Biochemist: What is the target, and where is its binding site?

Structural biologist: It is an ACT domain-containing protein from Candidatus Verstraetearchaeota, possibly just one domain of it. The site is a face of β-strands, largely hydrophobic but with several acidic side chains. All structures and binding effects here are computational predictions, with no experimental measurements behind them.

Biochemist: The target sequence is: MHFLDNGLWHLVEDVADKYVVIIAIGPDRSGLIAEITSVIADFGCNIEDMDQVVMHGIFILSLLVNISPDVSVLEKMRTKLQYRCHELGLEVTFYYAGTK

The starting binder, a 93-residue minibinder, is: NNLTKEEKALLAVLIGIFHSPKEGEGREKIYKIVFQNVSPEKIAKVFKFGVELSPPEERQRHFNILLEKLKKFLPEEEVKETEKLMIEVLKEQ

In silico complex, binder last:
């Protein structure tokens, strides 16, 4: 529902969601998804899509994460996820919507 | 191998498209976001690595699938440029 009051405010529901795509890659082993998703969940972000492929012993995870509830946590989440992925032997890459 | 971290991530996305072309709003957002963050040259470079990892008989199918995704998410001019580069990759095989 849209509401304008003196042009000062749009209803939050009409603001486009902010997304980050997270790609994690490295040697496969048990528990990697749980490790990664628990970090994301700790920051209260919603994982809207997730896909895992294992090919020749290589773990590949792609995540669509909605960061709109609090975009300010992105930097902290990224830093913690980069550290945790490094501990797990994984490389992690982030893509942001609308950046070219 | 001479791929950067970001190029490896793009390769991982292409591998997913080639082997498990899932559909759905979330999956489509992933492809759109990734392809809008990479240049035609980078897509073609990474496509070359993906083709070299694939059996020769699958290479045309991988080309077709990738091109269909690019047409869906990128402007026509970027798609045409990327297609030209991908065609050159296949000719080098």

How do they meet?

Structural biologist: The binder lays its first two helices and their connecting loop across the strands. Each mutant is compared with the parent, meaning the best design so far.

Biochemist: Take F35L. The binder's Phe35, in helix 2, only grazes the target's Lys100.

Structural biologist: The mutant ranks lower. Leu35 makes no lasting target contact, and helix 1 loses packing on the target's Ile25, Met55 and Ile60. The effect may be indirect, through how the helices sit.

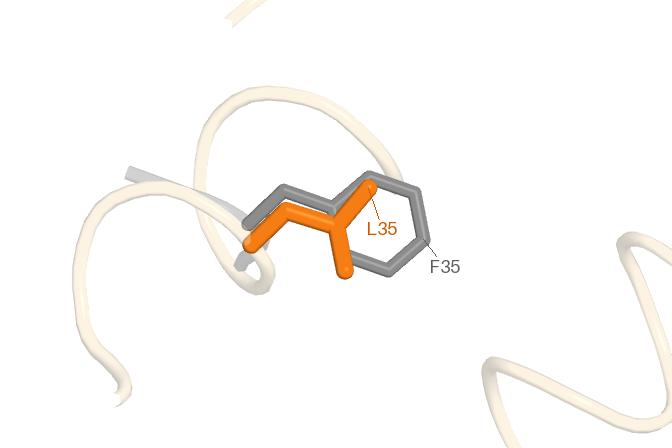
F35L, with no target residue near enough to draw; close-ups show old side chains in gray, new ones in orange and target residues in blue. These views use one predicted model apiece and draw its polar contacts as dashes; the text follows the consensus of the predictions, so the two can differ.

Biochemist: What about V34L? The binder's neighboring Val34 rests on the target's Tyr95.

Structural biologist: It is predicted to impair binding severely. No reliable pose emerges, so I can only infer that the longer leucine fits poorly against that ring.

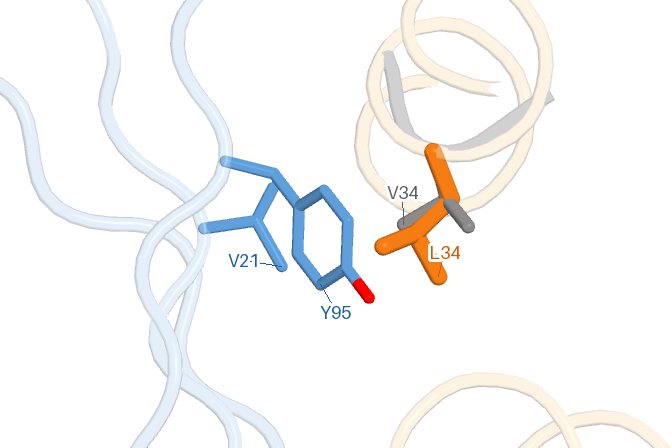
V34L beside the target's Val21 and Tyr95.

Biochemist: In K29L, the binder's Lys29 hydrogen-bonds to the target's Tyr19 and packs against both that tyrosine and Leu64.

Structural biologist: The mutant scores about level with the parent, which stays. Leucine keeps both packing contacts without the hydrogen bond, suggesting that lysine's hydrocarbon stem does much of the work.

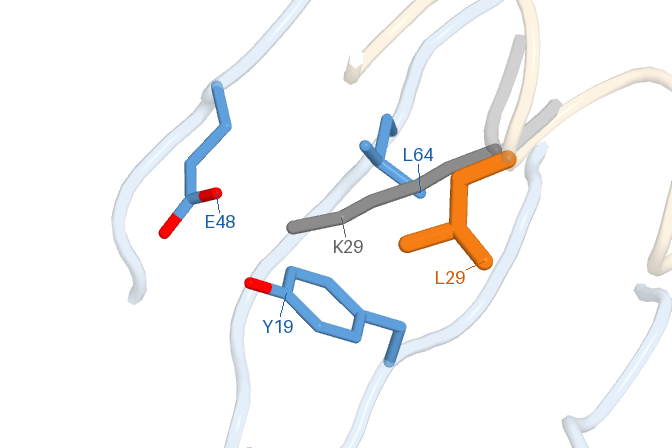
K29L with the target's Tyr19, Glu48 and Leu64.

Biochemist: And H19Y? The binder's His19, in helix 1, lies against the target's Met55.

Structural biologist: That is predicted to improve binding, and it becomes the parent. The new tyrosine has no persistent target contact in this structure, so the contacts leave the gain unexplained.

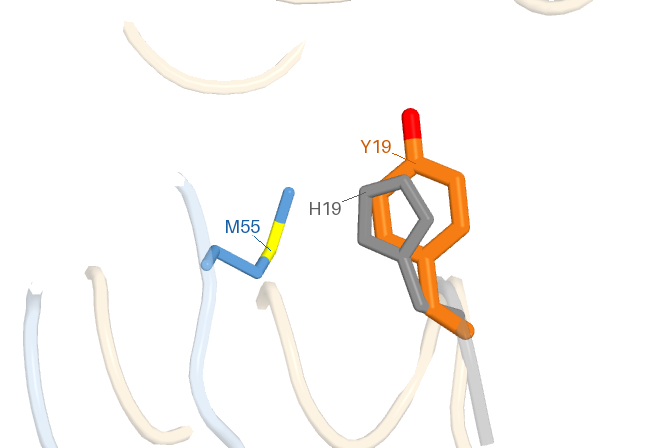
H19Y near the target's Met55.

Biochemist: R27M+N37S changes helix 2 twice. The binder's Arg27 forms a salt bridge with the target's Asp49, packs on Asp51 and hydrogen-bonds to Ser62. Its Asn37 touches the target's Tyr95 and hydrogen-bonds to the Tyr96 backbone.

Structural biologist: This mutant scores far below the parent. Ser37 preserves both of asparagine's contacts, while Met27 keeps only the packing on Asp51, and the binder's Ile30 loses the target's Asp49. Lost polar contacts might matter, but the pair doesn't tell us which substitution is responsible.

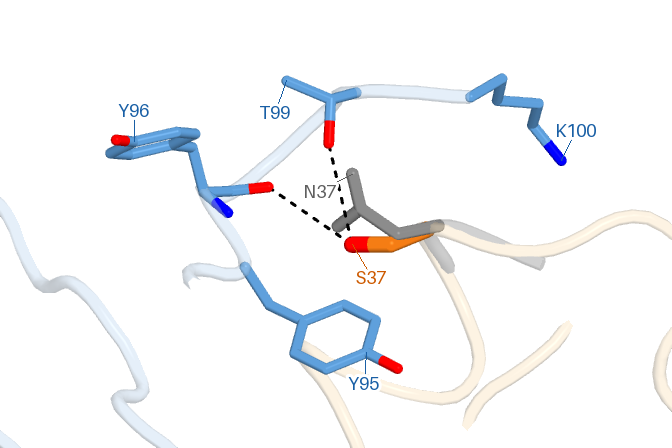
N37S with the target's Tyr95, Tyr96, Thr99 and Lys100.

Biochemist: How about A12R+Q36F? The binder's Ala12, in helix 1, sits on the target's Ile25 and Ile60, while its Gln36 just brushes the target's Lys100.

Structural biologist: It is much less likely to bind, by the model. Arg12 packs on the target's Ile23 and Ile60 and reaches Asp51 for a salt bridge and a backbone hydrogen bond. Phe36 finds no stable partner, and the binder's Val13 loses Ile23. A long, charged side chain may disturb this hydrophobic patch despite its new bonds, though Q36F could contribute.

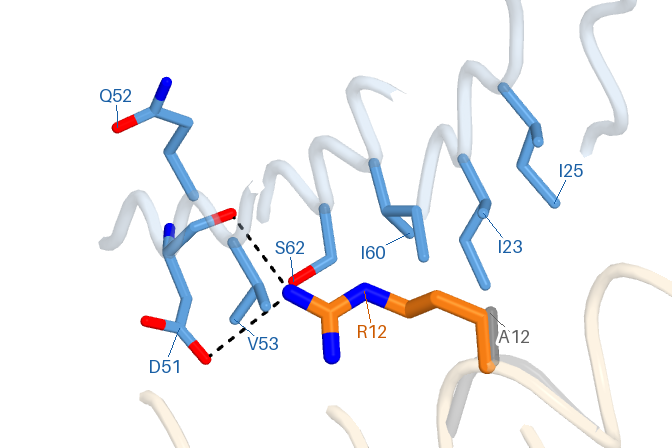
A12R, with the old binder laid onto the new pose, among the target's Ile23, Ile25, Asp51 and Ile60.

Biochemist: A12L+G26L puts a hydrophobic residue over those same isoleucines. It also replaces the binder's Gly26, in helix 2, which hardly touches the target's Asp49 and Leu64.

Structural biologist: The pair ranks far lower and yields no trustworthy pose. Either leucine could crowd a spot where a small residue lets the helix approach closely.

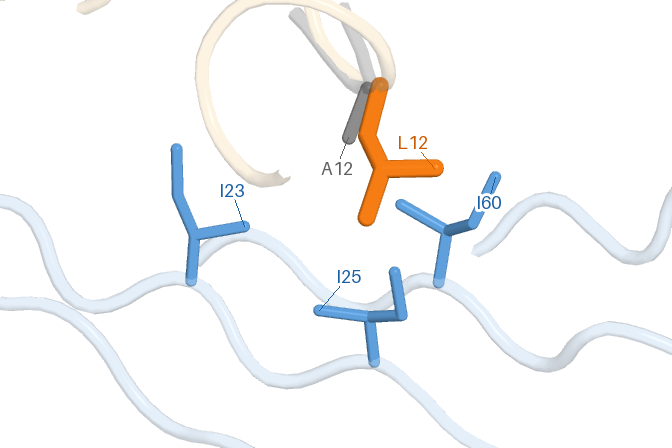
A12L with the target's Ile23, Ile25 and Ile60.

Biochemist: What does G16L do? The binder's Gly16, in helix 1, has no consistent target contact.

Structural biologist: It is predicted to boost binding and is carried forward. Leu16 packs on the target's Val53 and Ile60, although the binder's Ala12 loses Ile25 and its Asn37 loses the bond to Tyr96. Leucine probably fills an empty hydrophobic space, and it also favors a helix more than glycine does.

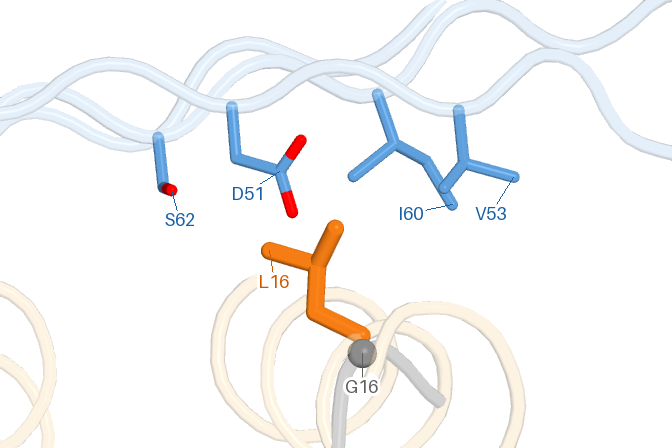
G16L with the target's Asp51, Val53, Ile60 and Ser62.

Biochemist: Consider A9K. The binder's Ala9, also in helix 1, nestles against the target's Ile23, Thr93 and Tyr95.

Structural biologist: The mutant falls far below the parent in score, with no dependable pose. Lysine may be hard to accommodate there, but without a pose the cause is uncertain.

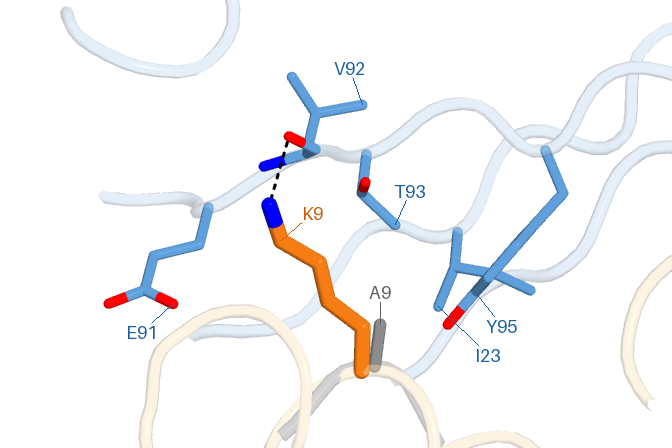
A9K with the target's Ile23, Glu91, Thr93 and Tyr95.

Biochemist: And S20T+R27I? The binder's loop residue Ser20 hydrogen-bonds to the target's Asp51. Its Arg27 now forms salt bridges with both Asp49 and Asp51, and packs on the latter.

Structural biologist: Together they are predicted to diminish binding sharply. Thr20 scarcely reaches Asp51. Ile27 packs on Asp51 and makes a backbone hydrogen bond with Asp49, but the salt bridges are gone. Leaving Asp51 without either polar partner is a plausible cost, though neither substitution is isolated.

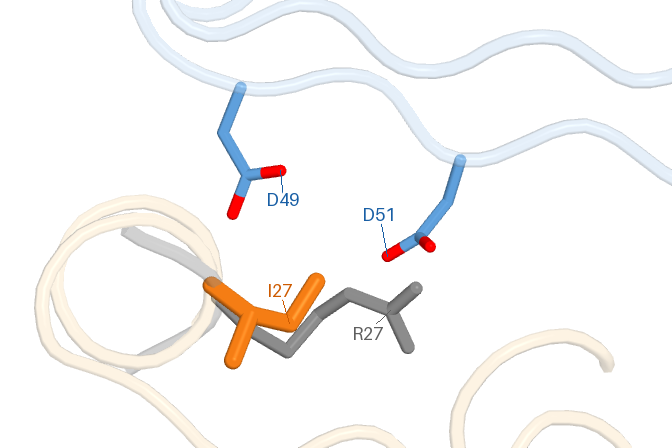
R27I with the target's Asp49 and Asp51.

Biochemist: R27M+E28D replaces that arginine too, along with the binder's Glu28, which has no regular target contact.

Structural biologist: This one ranks higher and becomes the parent. Met27 packs on the target's Asp51, Asp28 stays off the target, and the binder's Ile30 trades the target's Asp49 for Ser62. The salt bridges thus seem dispensable here. R27M fared poorly alongside N37S, but both its companion and the parent differ now, so I can't credit either substitution alone.

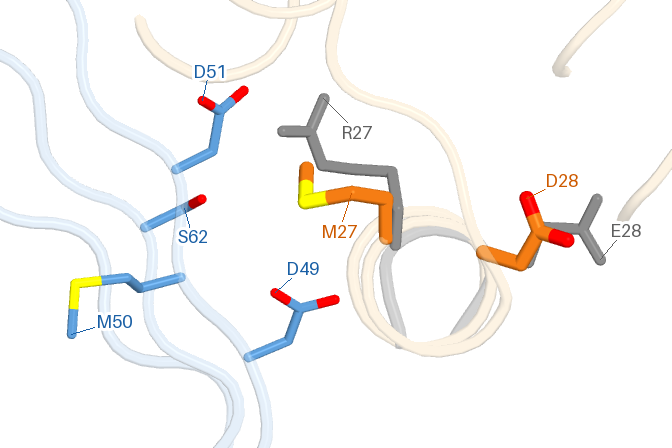
R27M+E28D with the target's Asp49, Met50, Asp51 and Ser62.

Biochemist: L16G restores the original glycine. In this parent, the binder's Leu16 touches the target's Asp51, Val53 and Ile60.

Structural biologist: The reversal is predicted to impair binding greatly. Glycine only skims Val53, the binder's Ser20 and Lys22 lose contacts with Asp51, and its Ile30 loses the target's Ser62. Leucine appears to fill space and also help seat the nearby loop.

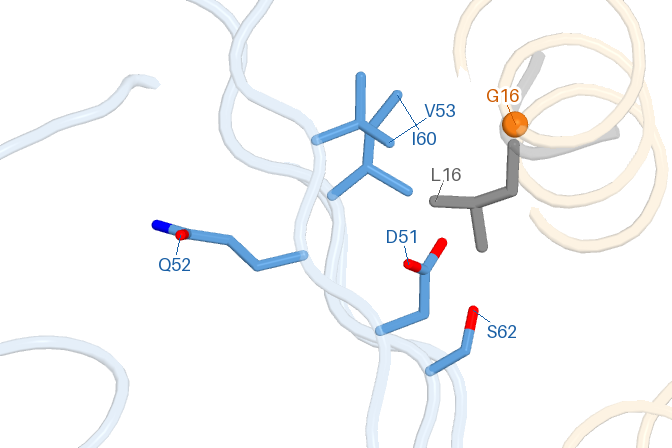
L16G with the target's Asp51, Val53, Ile60 and Ser62.

Biochemist: What of L14A+F35L? The binder's Leu14, in helix 1, makes no sustained target contact, and its Phe35 still only grazes the target's Lys100.

Structural biologist: The mutant is more likely to bind, by the model, and takes over as parent. Neither new residue engages the target, yet helix 1 changes its contacts. The binder's Leu11 gains the target's Ile25, its Ala9 loses Ile23, and its Lys5 and Lys8 pack on the target's Glu91 in place of a backbone hydrogen bond and a salt bridge. Repacking within the binder is a possible reason. F35L alone ranked lower in the starting design, so its effect may depend on context.

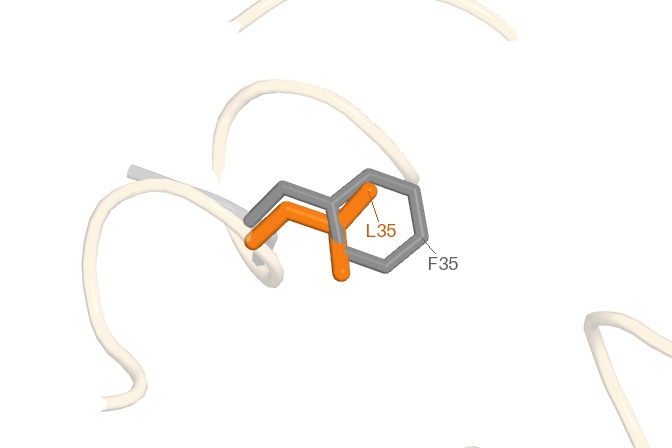
F35L, with no target residue close enough to be drawn.

Biochemist: Now A12W+V38F. The binder's Ala12 rests on the target's Ile25, and its loop residue Val38 has only a glancing contact with the target's Tyr95.

Structural biologist: It ranks much lower, and the binder adopts a different pose. Trp12 lies on the target's Val21, Ile23 and Ser62, and Phe38 on Met55, His56 and Ile58. The added bulk probably cannot fit the parent's arrangement. All three larger residues at position 12 have fared poorly, though each came with a second substitution.

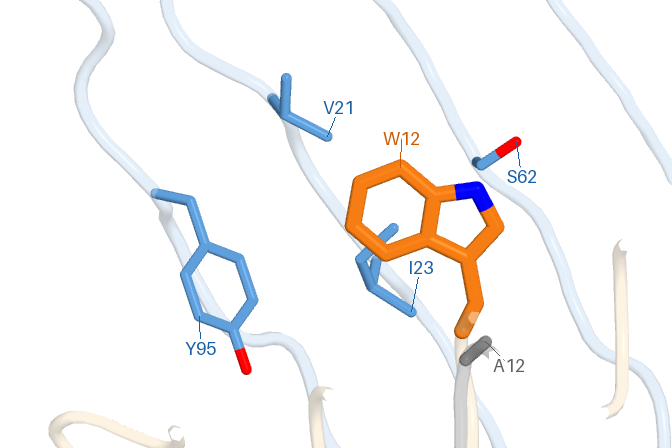
A12W, with the old binder overlaid on the new pose, near the target's Val21, Ile23, Ser62 and Tyr95.

Biochemist: In S20D+K29R, the binder's Ser20 starts out hydrogen-bonded to the target's Asp51. Its Lys29 bonds to the target's Tyr19 and leans on Leu64.

Structural biologist: A large drop in binding is predicted. Arg29 keeps Leu64 and gains salt bridges to the target's Glu48 and Asp49, but Asp20 puts a negative charge beside Asp51. The binder's Lys22 also moves its salt bridge from Asp49 to Asp51 and loses a hydrogen bond to the target's Met50 backbone. I suspect charge repulsion, but cannot rule out K29R.

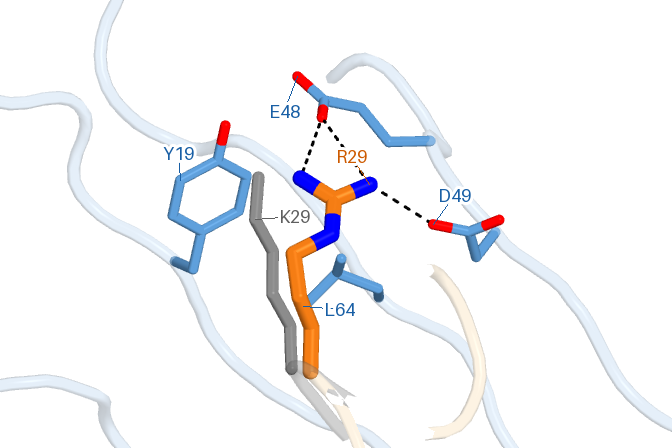
K29R with the target's Tyr19, Glu48, Asp49 and Leu64.

Biochemist: And L16F+I30M? The binder's Leu16 now lies against the target's Ser62, and its Ile30 against Val21, Ser62 and Leu64.

Structural biologist: That mutant is far less likely to bind, by the model, and no convincing pose is found. Both positions face the same serine, so a bulkier ring or a longer chain could upset a close fit.

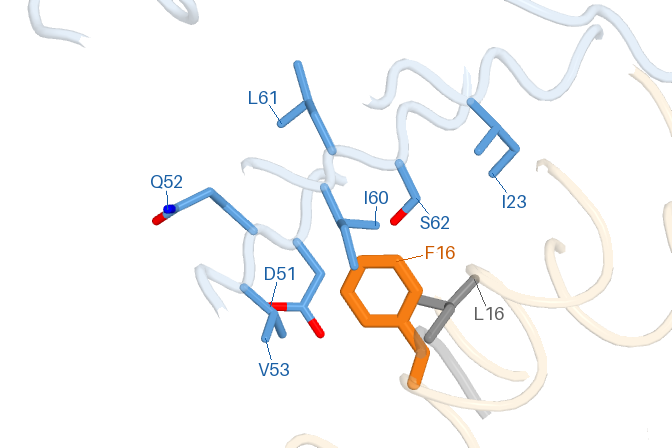
L16F with the target's Ile23, Asp51, Val53, Ile60 and Ser62.

Biochemist: What happens with A9R? In this parent, the binder's Ala9 touches just the target's Thr93.

Structural biologist: It ranks about the same, so alanine stays. Arg9 keeps Thr93 and adds packing and a salt bridge with the target's Glu91, for no net predicted gain. Size or charge alone therefore can't explain A9K; the position may be less enclosed in this parent, or arginine may reach Glu91 more easily.

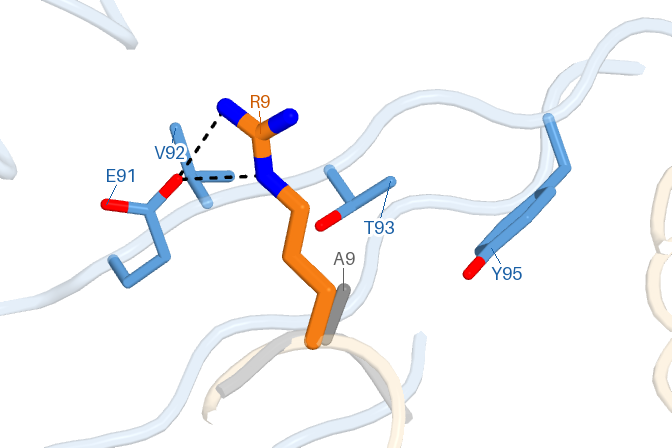
A9R with the target's Glu91, Val92, Thr93 and Tyr95.

Biochemist: How does Y19E+I30V fare? The binder's Tyr19 now packs on the target's Met55, and its Ile30 spans the target's Val21, Ser62 and Leu64.

Structural biologist: It scores far below the parent. Glu19 still touches Met55, while Val30 keeps Val21 and Leu64 but loses Ser62. The binder's Lys5, Lys8, Ala9 and Leu11 return to their contacts from before L14A+F35L. A charge against methionine, thinner packing at position 30, or both could be responsible.

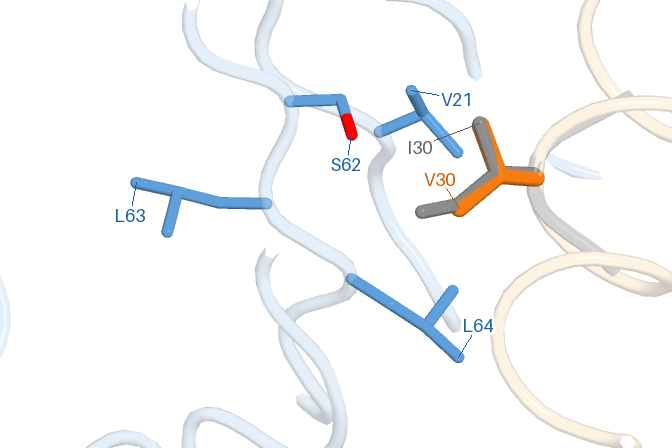
I30V with the target's Val21, Ser62, Leu63 and Leu64.

Biochemist: Which design is best overall?

Structural biologist: The one carrying L14A+G16L+H19Y+R27M+E28D+F35L. It ranks far higher than the start, and its interface is predicted with confidence. Its sequence is: NNLTKEEKALLAVAILIFYSPKEGEGMDKIYKIVLQNVSPEKIAKVFKFGVELSPPEERQRHFNILLEKLKKFLPEEEVKETEKLMIEVLKEQ

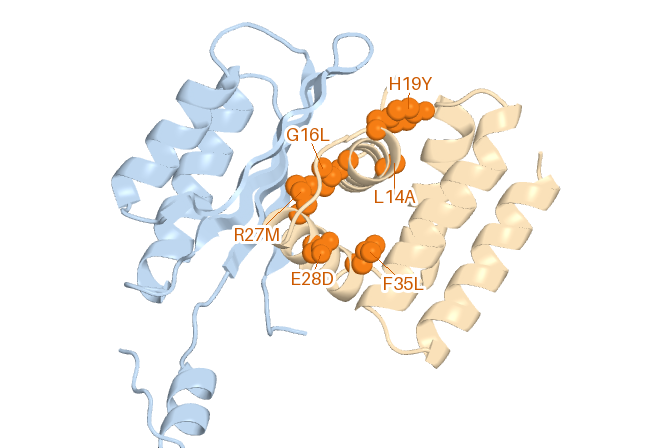
The final complex, with the target in pale blue, the binder in pale orange and side chains that differ from the start as orange spheres.

Biochemist: So what does this target want from a binder?

Structural biologist: The predictions favor closely fitted hydrophobic side chains across the strands. In helix 1, the binder's Leu11 and small Ala12 cover the target's Ile25, its Ile15 covers Val53 and Ile60, and its Tyr19 meets Met55. The binder's Leu16, ending up against the target's Ser62, has the clearest support, having been both added and removed on its own.

In helix 2, they favor keeping the binder's Ile30 over the target's Val21, Ser62 and Leu64, with its Ile33, Val34 and Asn37 around the target's Tyr95. Binder position 29 accepts lysine or leucine. At the target's acidic Asp49 and Asp51, the favored arrangement has the binder's Ser20 and Lys22 as polar partners, with Met27 packing alongside.

The predictions argue against leucine at binder position 34, glycine at 16 and, at least in the parent tested, lysine at 9. Less certainly, since these came in pairs, they disfavor bulk at 12, acidic residues at 19 or 20, and resizing Ile30. Extra salt bridges do not by themselves signal better predicted binding; fit against the strands appears to count for more.